User: The target is SCP2 domain-containing protein.

Target sequence: MSLENVKEQMTQMLGELEALNATVKFDCKEDGIIFLDATQEPAQLSEEDDFADCTIRISTKNLEKLIAGKLDPMLAYTMGKLKIKGSMGTALKLTNLLN

Starting minibinder: SRTIVEQAFESFLRPLLRLVRRSDRREGLGELTDAEIDLLVSAIMSAYRRDPAYASNFVDAIVNDEDDDDDDPEQVRALKAEARQARRDIRAAQ

Co-folded model of the target and the binder:
């Protein structure tokens, strides 16, 4: 249920997310994967577990908070509420676009 | 002085970020590179410059954070110790 809410919210933002020009995989643990391909026009979401430029491991609850602007991404990262594999620059670009 | 507060906050960020682990231990426990720390410091200091209250808010959020899943208790304790010192330094500089 909440992962579907996150996917729906991200779908509404795909136009803004095209500027990322990268792939990002959100590993939401037991709830599954959201794969963002922002290298295409239009940007696309899927559930495929493919290689991505940046992988963000984060609970569904915290991802929903990030998208809603209710969780500071710098605080979340420093406190270990999200973990990054791959491009940190892509992760920072993403946080700027989600604002 | 704002310059003294800014220096205290910025001086806190590098030791703090050196405590942060990138990913799962199984993937080869990578510490942040100096370049990655520079990026993060720059992003955080940009937020501070837009609103100087960000420094106190950032530090207080770490000190007062409630536990969440997947937290490393030893790492969380170390992060809070750094934040408490930074809070003292910032308050002394104001």
């Amino acid at each position: 249920m909440s992962l579907e809410n996150v996917k729906e919210q991200m779908t509404q933002m795909l136009g803004e997310l095209e500027a990322l020009n990268a792939t990002v995989k959100f590993d939401c643990k037991e709830d599954g994967i959201i794969f963002l391909d922002a290298t295409q026009e239009p940007a696309q979401l899927s559930e495929e577990d493919d290689f991505a430029d940046c992988t963000i491991r984060i609970s569904t609850k915290n991802l929903e908070k990030l998208i809603a602007g209710k969780l500071d991404p710098m605080l979340a990262y420093t406190m270990g509420k999200l973990k990054i594999k791959g491009s940190m620059g892509t992760a920072l670009k993403l946080t700027n676009l989600l604002n | 002085s704002r310059t003294i507060v800014e220096q205290a906050f910025e001086s806190f960020l590098r030791p703090l970020l050196r405590l942060v682990r990138r990913s799962d231990r199984r993937e080869g426990l990578g510490e942040l590179t100096d370049a990655e720390i520079d990026l993060l410091v720059s992003a955080i200091m940009s937020a501070y410059r837009r609103d100087p209250a960000y420094a106190s808010n950032f530090v207080d959020a770490i000190v007062n954070d409630e536990d969440d899943d997947d937290d490393d208790p030893e790492q969380v304790r170390a992060l809070k110790a750094e934040a408490r010192q930074a809070r003292r330094d910032i308050r002394a500089a104001q």

All structures and outcomes here are computed, not measured in experiments.

What does V20L do? The binder's V20, in helix 1, rests against target Y77 and T78.

Advisor: The design ranks about level with the start, which remains the reference. Leucine touches the same pair, so its extra carbon seems to add little, despite some shifted contacts elsewhere.

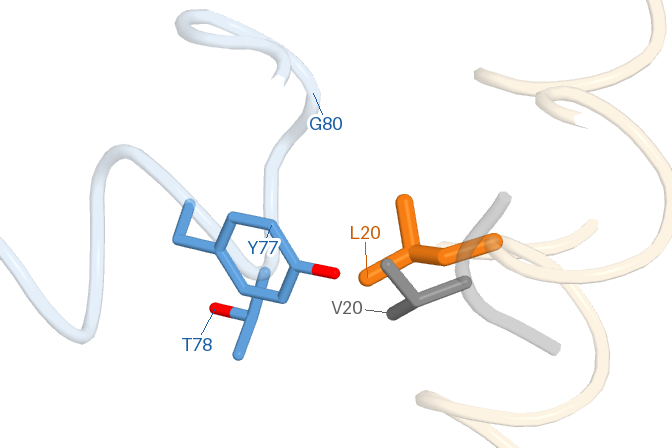
V20L beside target Y77, T78 and G80, with the old side chain gray, the new one orange and target residues blue. These views use one predicted model apiece and draw its polar contacts as dashes; the discussion ignores those that don't recur across predictions.

User: What about D70N, at a binder loop position with no steady target contact?

Advisor: It ranks higher and becomes the reference. N70 hydrogen-bonds to the backbone of target M79, while binder S23 and D24 engage target K83. Unlike aspartate, the amide can donate a hydrogen bond, which may explain the gain.

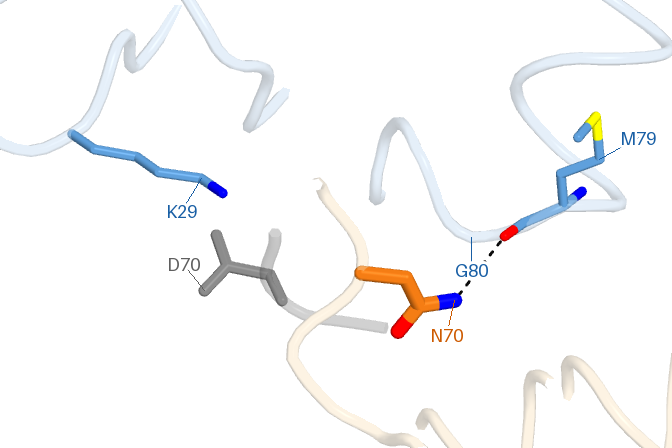
D70N with target K29, M79 and G80.

User: Binder I62, in helix 3, lies against target L75 and M79. How does I62K fare?

Advisor: It is expected to hurt badly. Lysine only grazes target T78 and M79, and binder D65 and D69 lose contacts with target K81. A charged side chain probably suits this hydrophobic patch poorly.

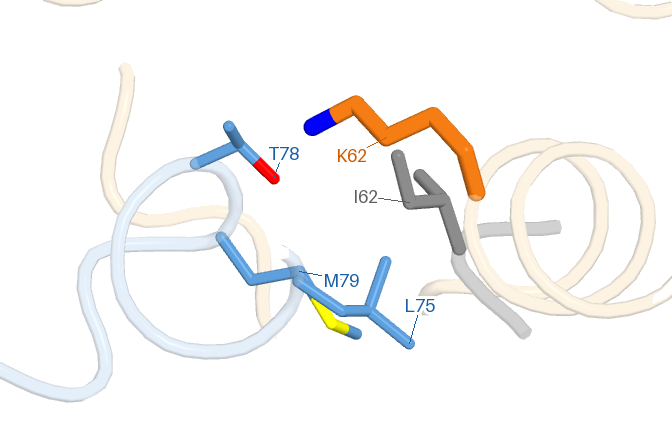
I62K with target L75, T78 and M79.

User: And D24N? In binder helix 1, D24 forms a salt bridge with target K83.

Advisor: This design ranks higher, so the reference now carries D70N+D24N. N24 gives up the bridge and merely brushes target Y77, which binder L32 no longer packs against. The contacts do not explain the improvement.

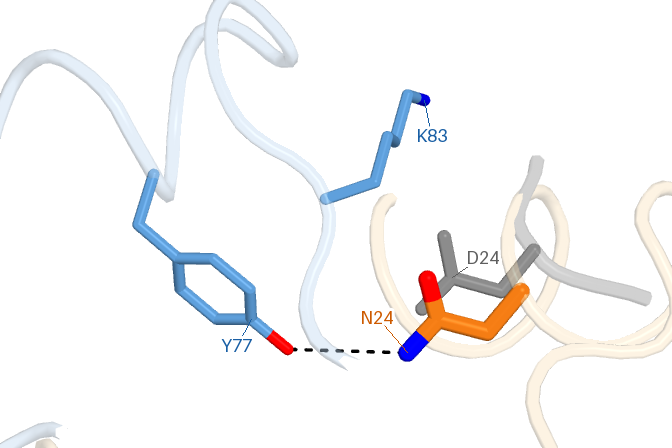
D24N with target Y77 and K83.

User: What happens with F58R, where the binder's helix 3 sets a ring against target L75 and T78?

Advisor: The design ranks far lower. Arginine pairs with target D72 and touches M74 and L75, but the new salt bridge apparently cannot make up for losing an aromatic ring on this largely nonpolar surface.

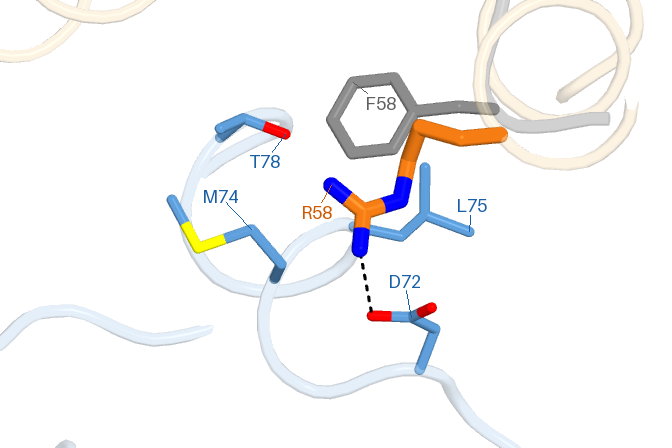
F58R with target D72, M74, L75 and T78.

User: How about E27D+L32F? Binder E27, in helix 1, forms salt bridges with target R57 and K83, while the binder's loop residue L32 hardly reaches target Y77 and M88.

Advisor: Together they are expected to hurt greatly. D27 keeps only the K83 bridge, and F32 settles against Y77 and M88. The shorter acid, the bulkier ring or both could be responsible.

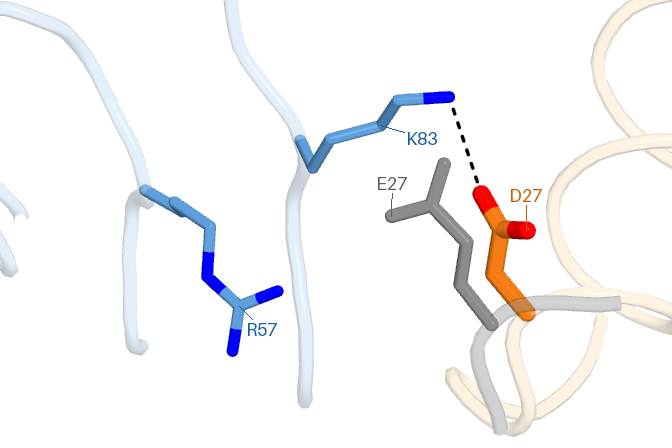
E27D with target R57 and K83.

User: What if E27L alone replaces that glutamate, with its bridges to target R57 and K83?

Advisor: The ranking is essentially unchanged, and the reference keeps E27. Leucine lies along K83 without either bridge, while binder N70 and D71 gain contacts that may compensate. Losing the R57 bridge therefore seems insufficient to explain the previous result.

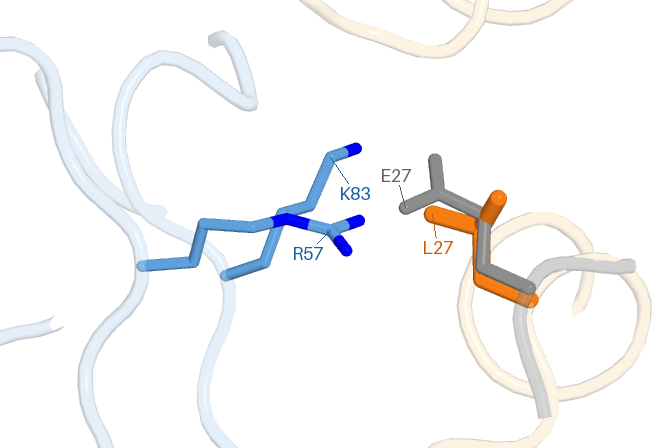
E27L with target R57 and K83.

User: What does L29Y+I62K do? The binder's loop residue L29 touches target K83, and binder I62 covers target L75 and M79.

Advisor: It ranks far below the reference. Y29 reaches target R57 as well as K83, but K62 scarcely meets target T78 and M79. Since I62K was very costly alone, it probably drives this loss, leaving the tyrosine's effect unknown.

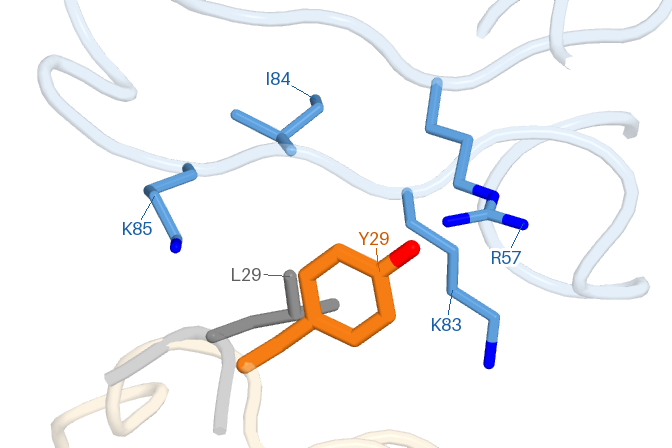
L29Y with target R57, K83, I84 and K85.

User: And A43I+D67E? A43, in binder helix 2, only skims target M74 and L92, and D67, in a binder loop, pairs with target K81.

Advisor: The pair is expected to help, and both changes join the reference. I43 packs against M74 and L92, E67 bridges to target K61 instead, and binder N70 and D71 add polar contacts with target K83 and K29. Fuller hydrophobic packing and the acid's longer reach are both plausible reasons, but neither is isolated.

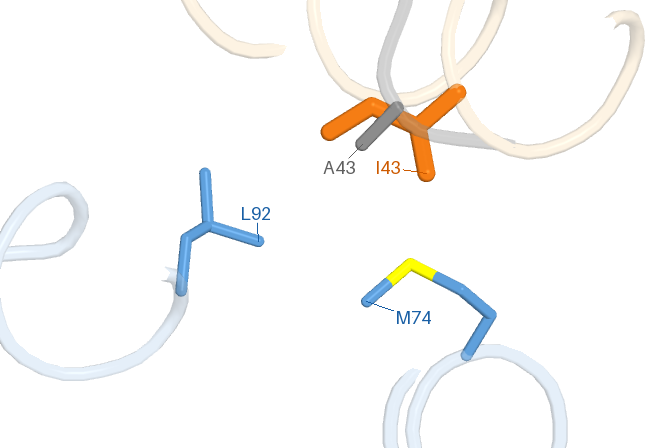
A43I with target M74 and L92.

User: How does E27L+L29D compare? Binder E27 pairs with target R57 and K83, and binder L29 now leans on target K83 and K85.

Advisor: It ranks lower. D29 bridges to R57 and still touches K83 but leaves K85, while L27 has little contact with K83. E27L was neutral in an earlier reference, so the cost may come from L29D or from the combination.

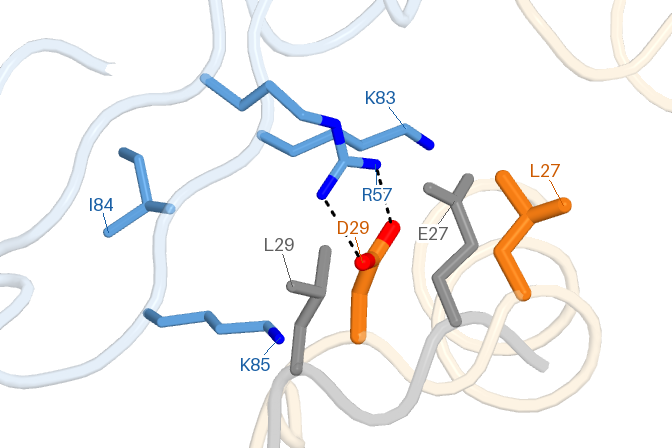
E27L+L29D with target R57, K83, I84 and K85.

User: What about F58L, replacing the binder's ring on target L75 and T78?

Advisor: This change is expected to hurt. Leucine holds on to L75 but loses T78, and binder helix 2 sheds some packing. Taken with F58R, this suggests that the position needs both bulk and nonpolar character.

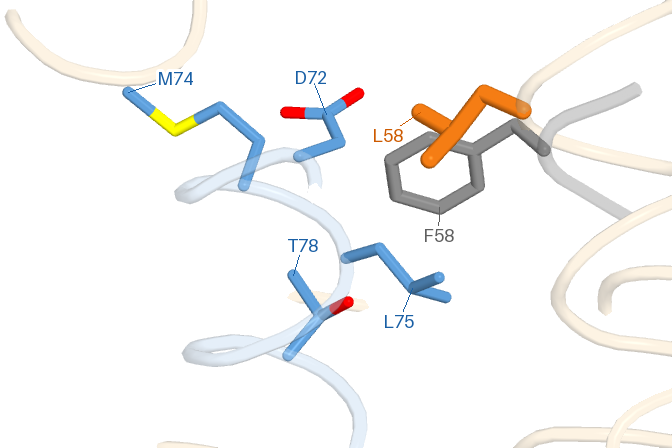
F58L with target D72, M74, L75 and T78.

User: And I62L, at the binder's contact with target L75 and M79?

Advisor: It makes no appreciable difference, so I62 stays. Leucine preserves both contacts. Given the result with lysine, hydrophobicity seems to matter more here than where the side chain branches.

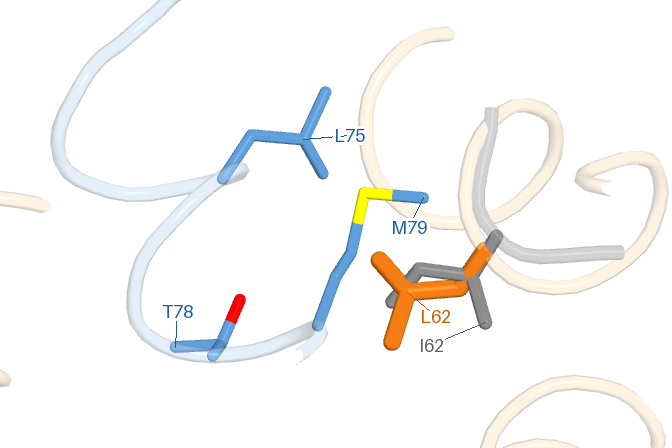
I62L with target L75, T78 and M79.

User: The binder's loop residue D69 hydrogen-bonds to target N62, and both packs and pairs with target K81. What does D69L do?

Advisor: The design ranks about the same, and the reference stands. Leucine retains only the packing on K81. Binder E67 switches from target K61 to N62 and K81, perhaps covering for the missing aspartate.

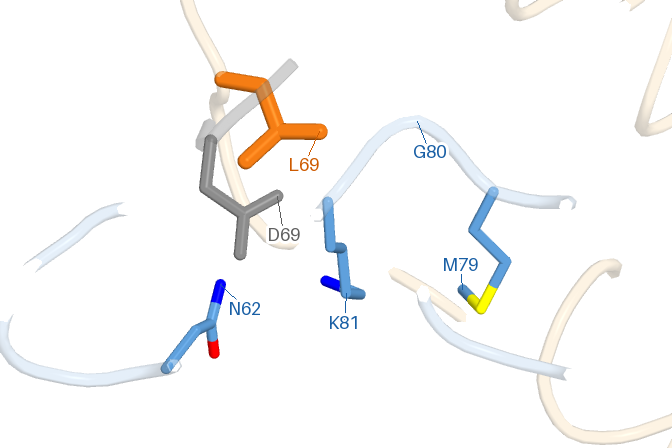
D69L with target N62, M79, G80 and K81.

User: How does I44W fare? In binder helix 2, I44 sits against target M74.

Advisor: It ranks lower. Tryptophan touches target T78 as well as M74, while binder D71 loses its bridge to target K29. The large ring may nudge the binder out of position, though the local contacts show no clear cause.

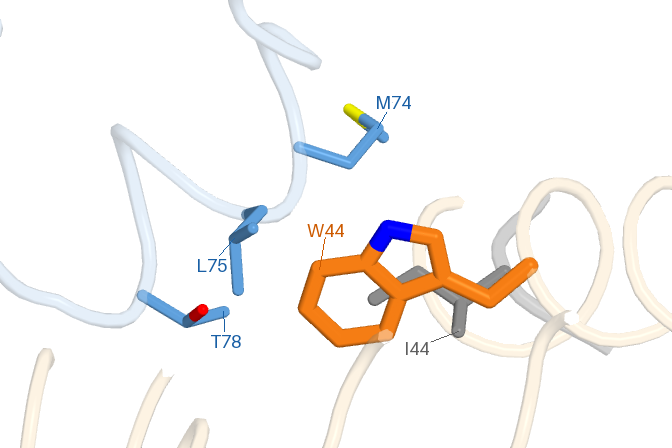
I44W with target M74, L75 and T78.

User: What about G28E, at a binder loop glycine that just grazes target K85?

Advisor: It is expected to hurt. Glutamate adds no real contact, binder S23 and N70 lose hydrogen bonds to target K83, and binder D71 parts from target K29. Glycine may permit a loop shape that glutamate disfavors.

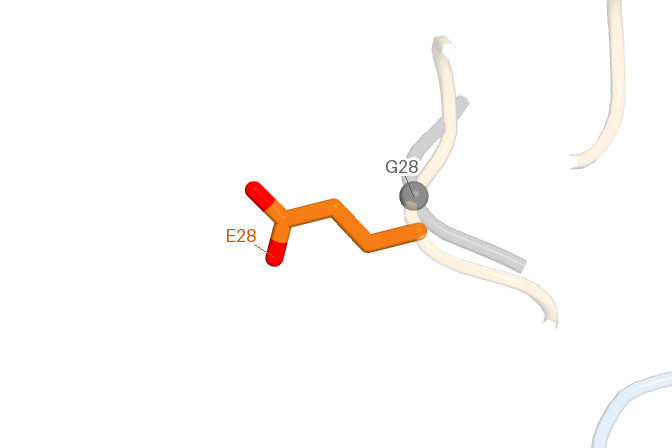
G28E, with no target residue near enough to be drawn.

User: And L16A? In binder helix 1, L16 rests on target T78.

Advisor: The ranking holds steady, and the reference keeps L16. Alanine hardly reaches T78, but new contacts elsewhere, including binder L17 on target Y77, may offset the loss.

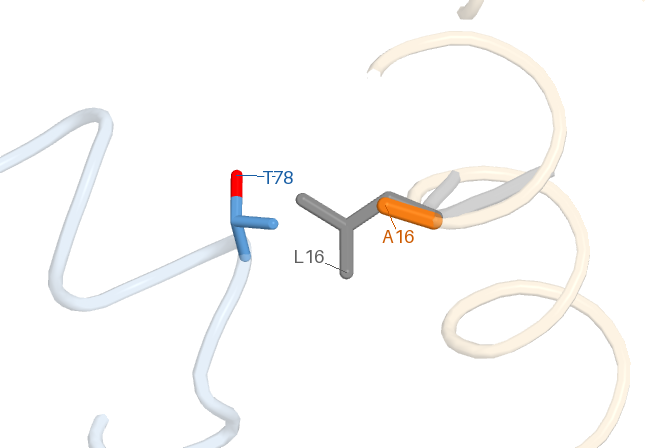
L16A with target T78.

User: Which design is best overall, and what does this target want from a binder?

Advisor: The best carries D24N+A43I+D67E+D70N. It ranks far higher than the start, and its interface is predicted with confidence.

Final sequence: SRTIVEQAFESFLRPLLRLVRRSNRREGLGELTDAEIDLLVSIIMSAYRRDPAYASNFVDAIVNDEEDDNDDPEQVRALKAEARQARRDIRAAQ

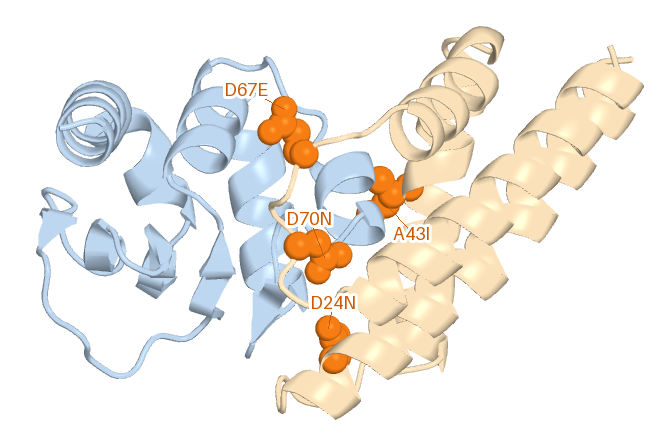
The whole final complex, with the target pale blue, the binder pale orange and side chains that differ from the start as orange spheres.

The predictions favor nonpolar cover for the target's helical patch of M74, L75, Y77, T78 and M79. On the binder, that means phenylalanine at 58, isoleucine or leucine at 62, valine or leucine at 20, and isoleucine at 44. I43 extends the cover toward target L92, although its benefit appears only together with binder E67.

Around that patch, they favor asparagine over aspartate at binder 70, where it reaches the target's backbone, and at 24, for unclear reasons. Individual salt bridges seem less decisive, since binder E27 and D69 each tolerate leucine, and binder L16 can shrink to alanine.

The predictions argue against positive charge at binder 58 or 62, a smaller side chain at 58, tryptophan at 44 and glutamate in place of G28, as well as the combinations E27D+L32F and E27L+L29D.